Student: What surface does this antibody Fv cover?

Tutor: It covers a helical patch and nearby loops on gamma-glutamylcyclotransferase from Diaphorina citri, an area rich in aromatic and acidic side chains. Every structure and binding effect we discuss is a computational prediction rather than a laboratory measurement.

Student: Here are the sequences, each chain numbered sequentially rather than by an antibody scheme.

Target: MIEDHFYYFAYGSNISSSTLRKYCPTAEKVRLAKLNDYRLDFQFWATIVPHKNKHVWGVLWLIHNRDIPQLDYYEDVENGLYRVIQVDVEPHASTAIPITCRCYEMISVPTPEHCLTQQQNVNTHLEPGRKPATWYMKNIIDSSIENEIPEYYITELKSVPTVECEFRE

Starting Fv: VH: EVQLVESGGGLVQPGGSLRLSCAASGFILSDYNMHWVRQAPGKGLEWVGLIKFDRVQIIYDPKFQDRATISADNSKNTAYLQMNSLRAEDTAVYYCARQDGLAVAYWGQGTLVTVSS VL: DIQMTQSPSSLSASVGDRVTITCRASRDIFKFLNWYQQKPGKAPKVLIYYADTLQEGVPSRFSGSGSGTDYTLTISSLQPEDFATYYCLQIYKSPATFGQGTKVEIK

Modelled complex:
């Protein structure tokens, strides 16, 4: 590991290299990784929640420390949307021991009023504010397929209910 | 080549409304936070608000909350600022600006709104 | 809201002088501060972002420094083309806020 770098575990939109590199141009993909004893959850955006015997698939990145401010800004850490945590991830198809990574966990529930106003209560009785946007889930699913995340997990991602949500005039 | 072109400014009577456009070319508008900033003649810069496409969030300076609406049409690669109940003090050049990481870096040329009887 | 106070409001200096402009935030902004130059009739041009990072294409005589609440823009050797008004902008918390500006006039 090169000094002045950190490992980052991405489980949501930042699985996509094109998305992550907008904020972290120094990011280099290491490999697929798994976070044990957490589950993936959605509060409009992706998050992780401690949950024994569950797991989260994602991508392990190596990033230079100078990109931390842009990553934290993207995750809205200073306004309390996500907080920084450290997690141990299992690199896929590797003999290496678990790697301690920077990771982000949601700490406040967003209020996407523009989506809720336009798409409120179109189908089932899931809490409207918890459903991710269709475009958001599509991006996560597509980048997960590109990174060869296991098919059973892709099937679970595709089962997540979504709402249509974008800015329109 | 990254360009932002504001339009829709002009002369408007007090109490009127105006919709400003920010047409983007050379990049996909919805990949960036887009800011609206204004400047009254001879005065400083004043932040109006922004649209965060990746967070589906629109944020205003509270002084504009009740009479400004920021929106976008991604099929036209254009952001909008609607101002209602215009007053003389709303006379200003209005800019849109693209945020690149931590820099609000690319600005349009601005469009002048004059509120006068 | 975070208030940004710039000083001085205006200054006059000679070509070659070292010029220092300060910006004070009403609370910690953790270096989320941009500096802008604006010439009459033109849009603002970013010089510095994240308090001390020089924007590509900006002359190296411009530098930024600071942390916490106190931030400084320095022009190491003032040039005739540096006649302009300078603004700071914090983007740490919404609403983003500008300083009131510093007009630099060349003697």

Each candidate is compared with the reference, the best design so far. What does light F30S do?

Tutor: Light F30, in CDR-L1, only grazes target E78. The candidate scores above the start and becomes the reference. Serine makes no lasting contact with the target, so the contacts don't explain the gain.

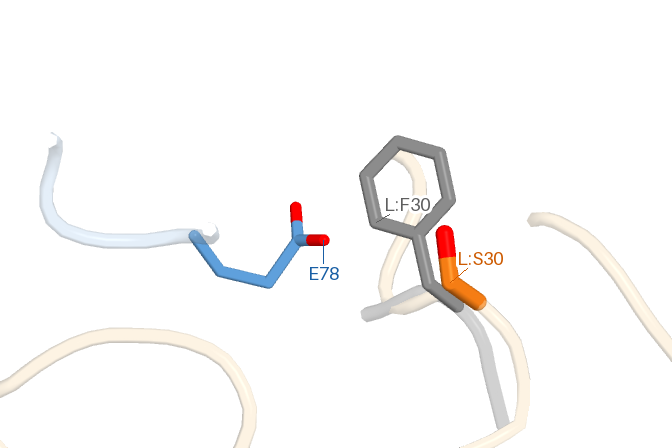
Light F30S near target E78, with the old side chain gray, the new one orange and target residues blue. In every panel, a dashed line is a polar contact in that particular model; only those that persist from model to model count as bonds in the text.

Student: And heavy L102Y, in CDR-H3?

Tutor: The leucine rests against target P69, Q70 and Y73. Computed binding goes down sharply. Tyrosine hydrogen-bonds to the target Y23 backbone but loses P69, and heavy D54 loses its bond to Y23. The ring may be too bulky here.

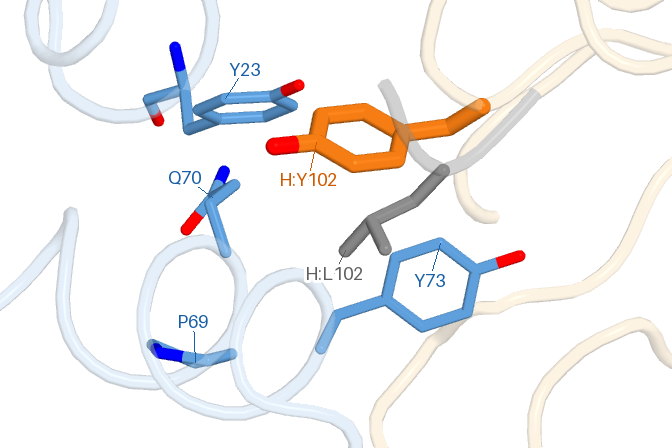
Heavy L102Y among target Y23, P69, Q70 and Y73.

Student: What about heavy K52R and Q57S with light F32Y and Y92N?

Tutor: In CDR-H2, heavy K52 forms a salt bridge with target D76, and Q57 brushes target F167. Light F32 lies against target P69 and Y73, while light Y92 hydrogen-bonds to target E78. This candidate ranks higher, and all four mutations carry forward. Arginine keeps the salt bridge and bonds to the target Y73 and Y74 backbone, while the new tyrosine bonds to the P69 backbone. Those bonds may explain the gain, though no mutation is isolated.

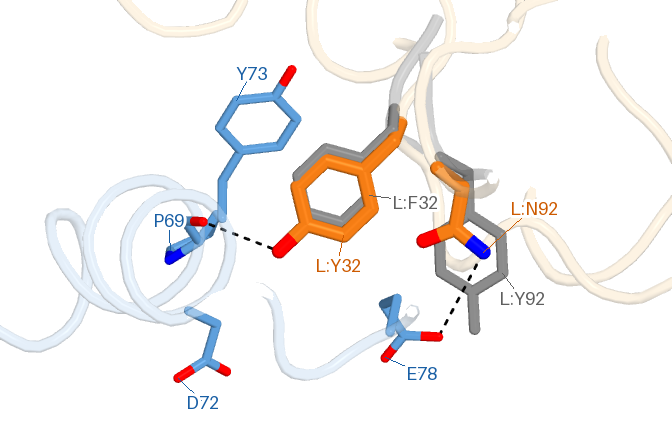
Light F32Y and Y92N with target P69, D72, Y73 and E78.

Student: Suppose we combine heavy R52N with light S30G, N92M and S94T.

Tutor: Heavy R52 holds target Y73, Y74 and D76. Light S30 skims target E78, light N92 bonds to it, and the light S94 backbone bonds to target N79. The candidate scores far below the reference. All those bonds disappear, although light M92 makes a backbone bond to N79. Losing the long, positive side chain at heavy 52 is a plausible contributor.

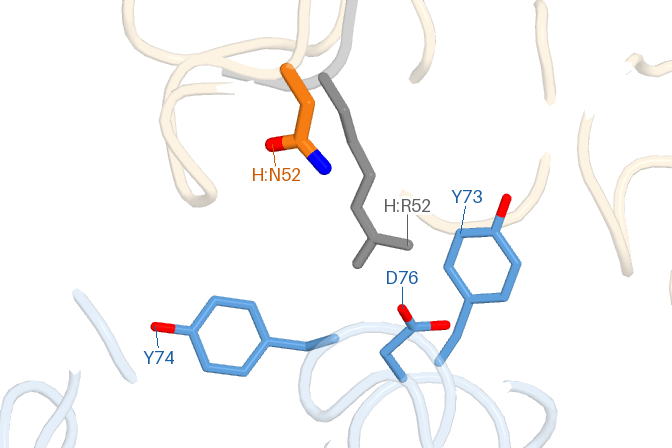
Heavy R52N beside target Y73, Y74 and D76.

Student: How do heavy N33H and G101L fare?

Tutor: Heavy N33, in CDR-H1, has marginal contact with target Y73, as heavy G101 has with target Q70. The pair is predicted to be harmless, but the reference stays. Leucine reaches target Y23 and Q70, while heavy R52 loses its hold on target Y73, so gains and losses may cancel.

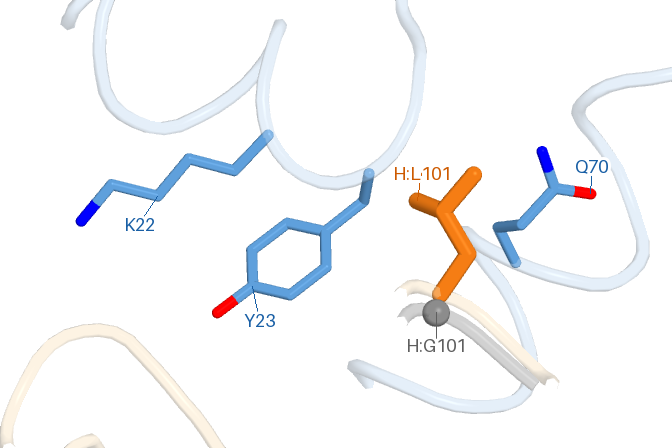
Heavy G101L near target K22, Y23 and Q70.

Student: What happens with heavy D54E alone?

Tutor: The aspartate sits against target Y74. This mutation ranks lower. Glutamate adds a salt bridge to target K22 and a hydrogen bond to Y23, but heavy R52 and R55 lose bonds to the target backbone at Y73 and Y74, respectively. The extra reach seems to come at its neighbors' expense.

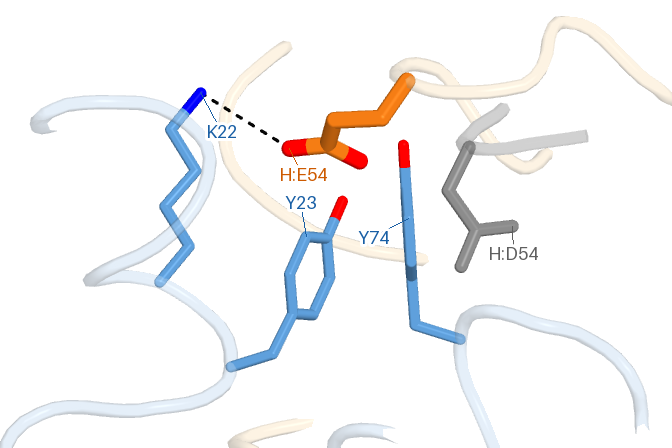
Heavy D54E with target K22, Y23 and Y74.

Student: And heavy G101D with L102R?

Tutor: The glycine grazes target Q70, and the leucine covers P69, Q70 and Y73. Computed binding goes far down. The complex cannot be placed reliably, so new contacts are unknown. Two charges may be costly where a nonpolar side chain fits.

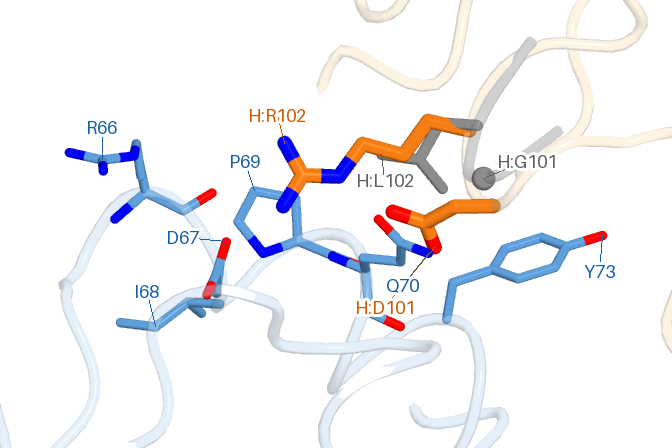
Heavy G101D and L102R laid onto the reference pose, near target P69, Q70 and Y73.

Student: What about heavy R52N, F53E, R55Y and L102F?

Tutor: Heavy R52 and L102 hold the helical patch as before, and F53 touches target F167. Heavy R55 lies against target W45, Y74 and L81, bonding to the Y74 backbone and pairing with E75. The set is predicted to be very harmful. No trustworthy arrangement emerges, but removing two positive charges and adding a negative one probably suits this acidic surface poorly.

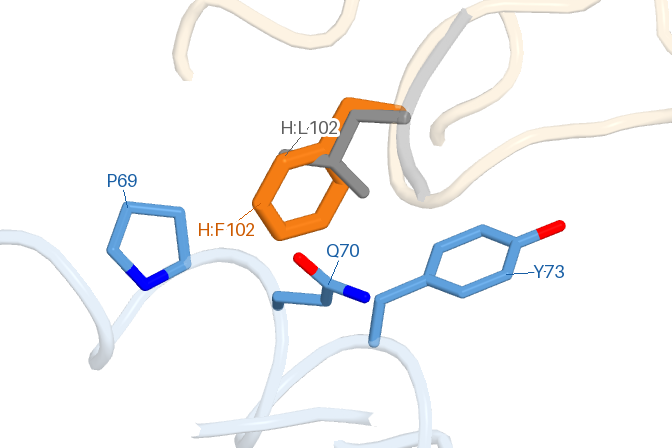
Heavy L102F laid onto the reference pose, beside target P69, Q70 and Y73.

Student: How does heavy G101L do with light S94N?

Tutor: The glycine has only its faint contact with target Q70, and the serine, in CDR-L3, bonds through its backbone to target N79. Computed binding goes up, making this the reference. Leucine settles against target Y23 and Q70, while asparagine keeps the backbone bond and adds packing with N79. Unlike the earlier G101L candidate, this one adds contacts without shedding others, which may explain the difference.

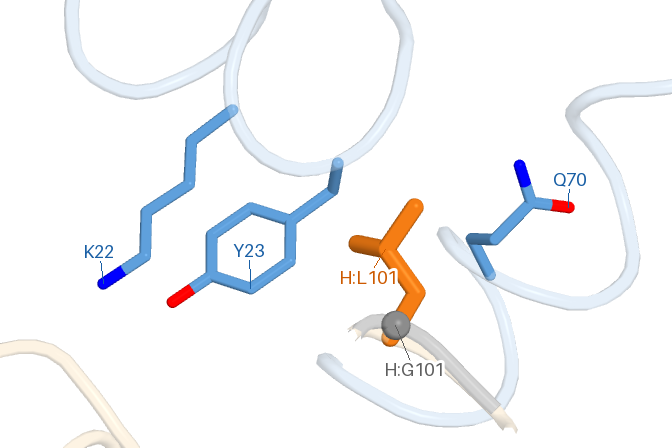
Heavy G101L beside target K22, Y23 and Q70.

Student: What follows from heavy F53L and light Y32N?

Tutor: Heavy F53 touches target F167, and light Y32 holds target P69 and Y73. The candidate scores below the reference. Leucine still meets F167, but asparagine has no stable contact, so the missing tyrosine is the likelier cause.

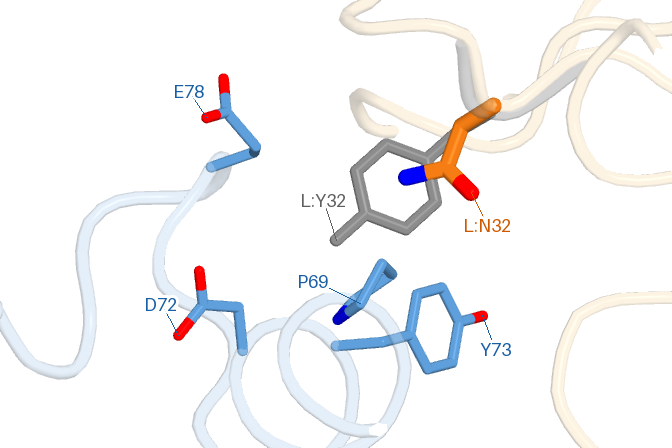
Light Y32N with target P69, D72, Y73 and E78.

Student: And heavy L102G with light K93R?

Tutor: The leucine covers target P69, Q70 and Y73, and the lysine makes a salt bridge and a hydrogen bond with target E78. This pair ranks much lower. Glycine gives up the packing, and arginine only skims E78 and N79 despite keeping the charge. Either loss could matter.

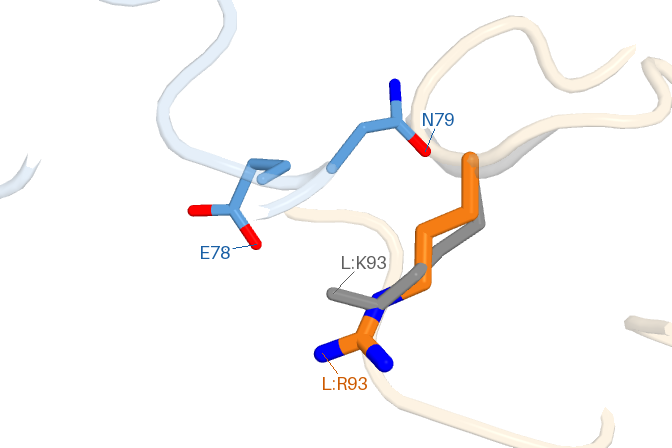
Light K93R near target E78 and N79.

Student: What do heavy R52K and light N92K do together?

Tutor: The arginine bonds to target Y73, Y74 and D76, while the asparagine meets target E78 and N79. The candidate ranks about level and is not kept. Heavy K52 retains only the D76 salt bridge. Light K92 gains one with E78 as light K93 loses its own. Charge may matter more at heavy 52 than the backbone bonds, unless the second mutation compensates.

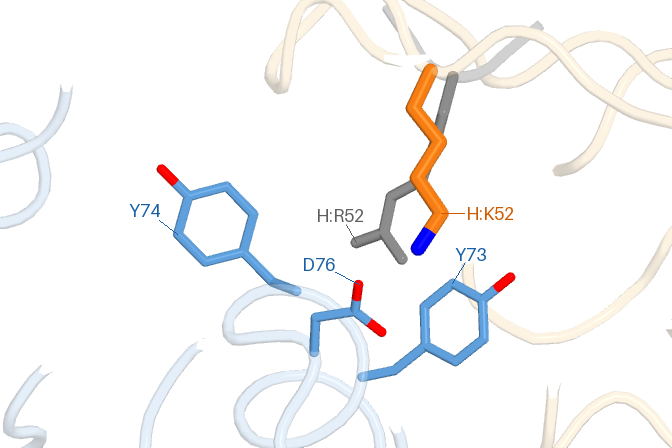
Heavy R52K beside target Y73, Y74 and D76.

Student: How about heavy I58L?

Tutor: This CDR-H2 isoleucine lies against target H114 and F167. Computed binding is essentially unchanged, and the reference stands. Leucine keeps F167 alone, suggesting that the H114 contact is dispensable.

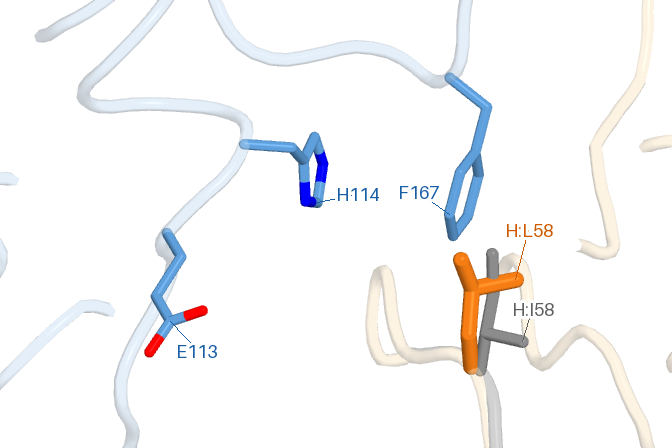
Heavy I58L with target E113, H114 and F167.

Student: And heavy R55Y with L101G?

Tutor: The arginine engages target W45, Y74, E75 and L81, and the leucine meets Y23 and Q70. The candidate scores far below the reference. The Fv shifts, with tyrosine against target F167 and glycine scarcely reaching Y23 or Q70. Since earlier references also have that glycine, losing arginine probably matters more.

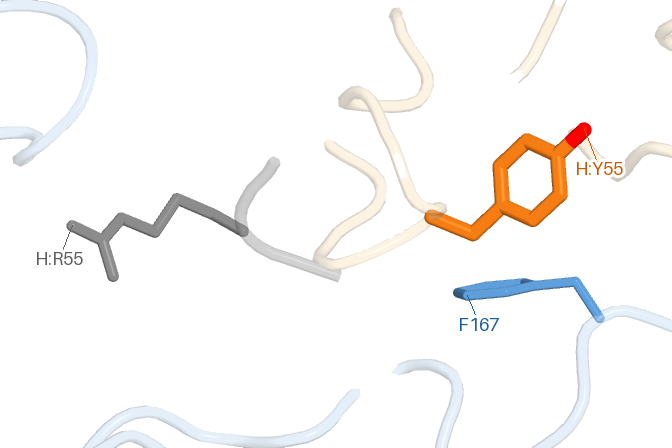
Heavy R55Y near target F167, with the old binder laid onto the new pose.

Student: What of heavy R52A, D54N and R55V with light N94I?

Tutor: The arginines pair with target D76 and E75, heavy D54 touches target Y74, and light N94 holds target N79. Computed binding drops steeply. The modelled placement is too uncertain to read contacts from, but alanine and valine cannot make the salt bridges, a likely part of the loss.

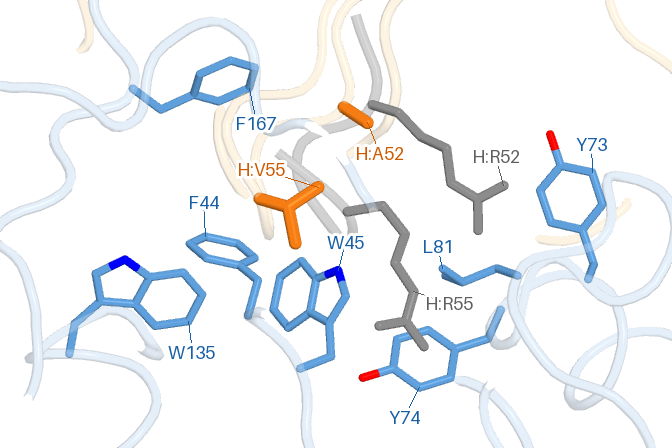
Heavy R55V and R52A laid onto the reference pose, near target W45, Y73, Y74 and L81.

Student: And heavy N33H, R55I and V56A with light D52S?

Tutor: Heavy N33 brushes target Y73, heavy R55 has its network around target E75, and heavy V56 meets target W45, C165 and F167. Light D52 has no persistent contact. The combination is predicted to be strongly harmful. Histidine reaches target Y74, but isoleucine keeps only W45 and alanine loses C165. Nonpolar packing alone seems a poor substitute for arginine, though the effects cannot be separated.

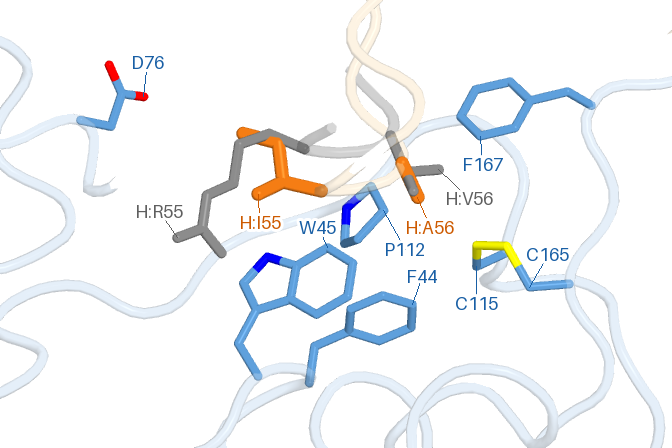
Heavy V56A and R55I among target W45, D76, C165 and F167.

Student: Which design comes out best overall?

Tutor: The one with heavy K52R, Q57S and G101L and light F30S, F32Y, Y92N and S94N. It ranks far higher than the start, and its interface is predicted with confidence.

Final Fv: VH: EVQLVESGGGLVQPGGSLRLSCAASGFILSDYNMHWVRQAPGKGLEWVGLIRFDRVSIIYDPKFQDRATISADNSKNTAYLQMNSLRAEDTAVYYCARQDLLAVAYWGQGTLVTVSS VL: DIQMTQSPSSLSASVGDRVTITCRASRDISKYLNWYQQKPGKAPKVLIYYADTLQEGVPSRFSGSGSGTDYTLTISSLQPEDFATYYCLQINKNPATFGQGTKVEIK

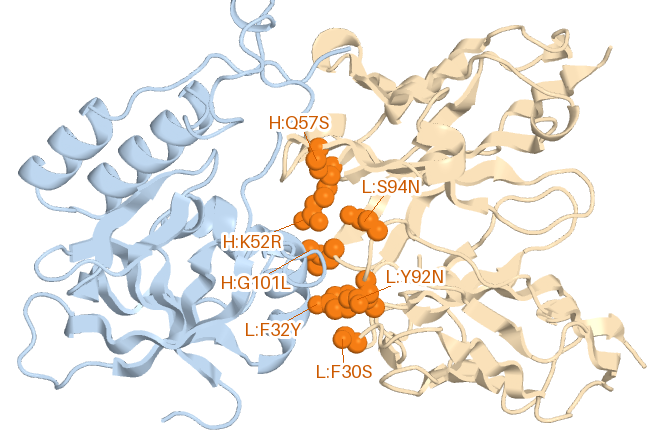
The final complex, with the target pale blue, the binder pale orange and side chains that differ from the start as orange spheres.

Student: So what does this target want from a binder?

Tutor: The predictions favor positive side chains facing its acidic residues: heavy R55 at target E75, arginine or perhaps lysine at heavy 52 for target D76, and light K93 at target E78. Around target P69 and Y73, they favor leucine at heavy 102 and tyrosine at light 32. Nonpolar heavy I51, F53, V56 and I58 cover target F167, with leucine tolerated at 58. Heavy L101 and light N94 are favored as a pair, adding contact with target Y23, Q70 and N79.

The predictions argue against tyrosine at heavy 102 and glutamate at heavy 54, even though each makes new bonds. Less directly, since these mutations come in groups, they argue against removing the positive charge at heavy 52 or 55, shrinking light 32, or putting glycine, arginine or phenylalanine at heavy 102.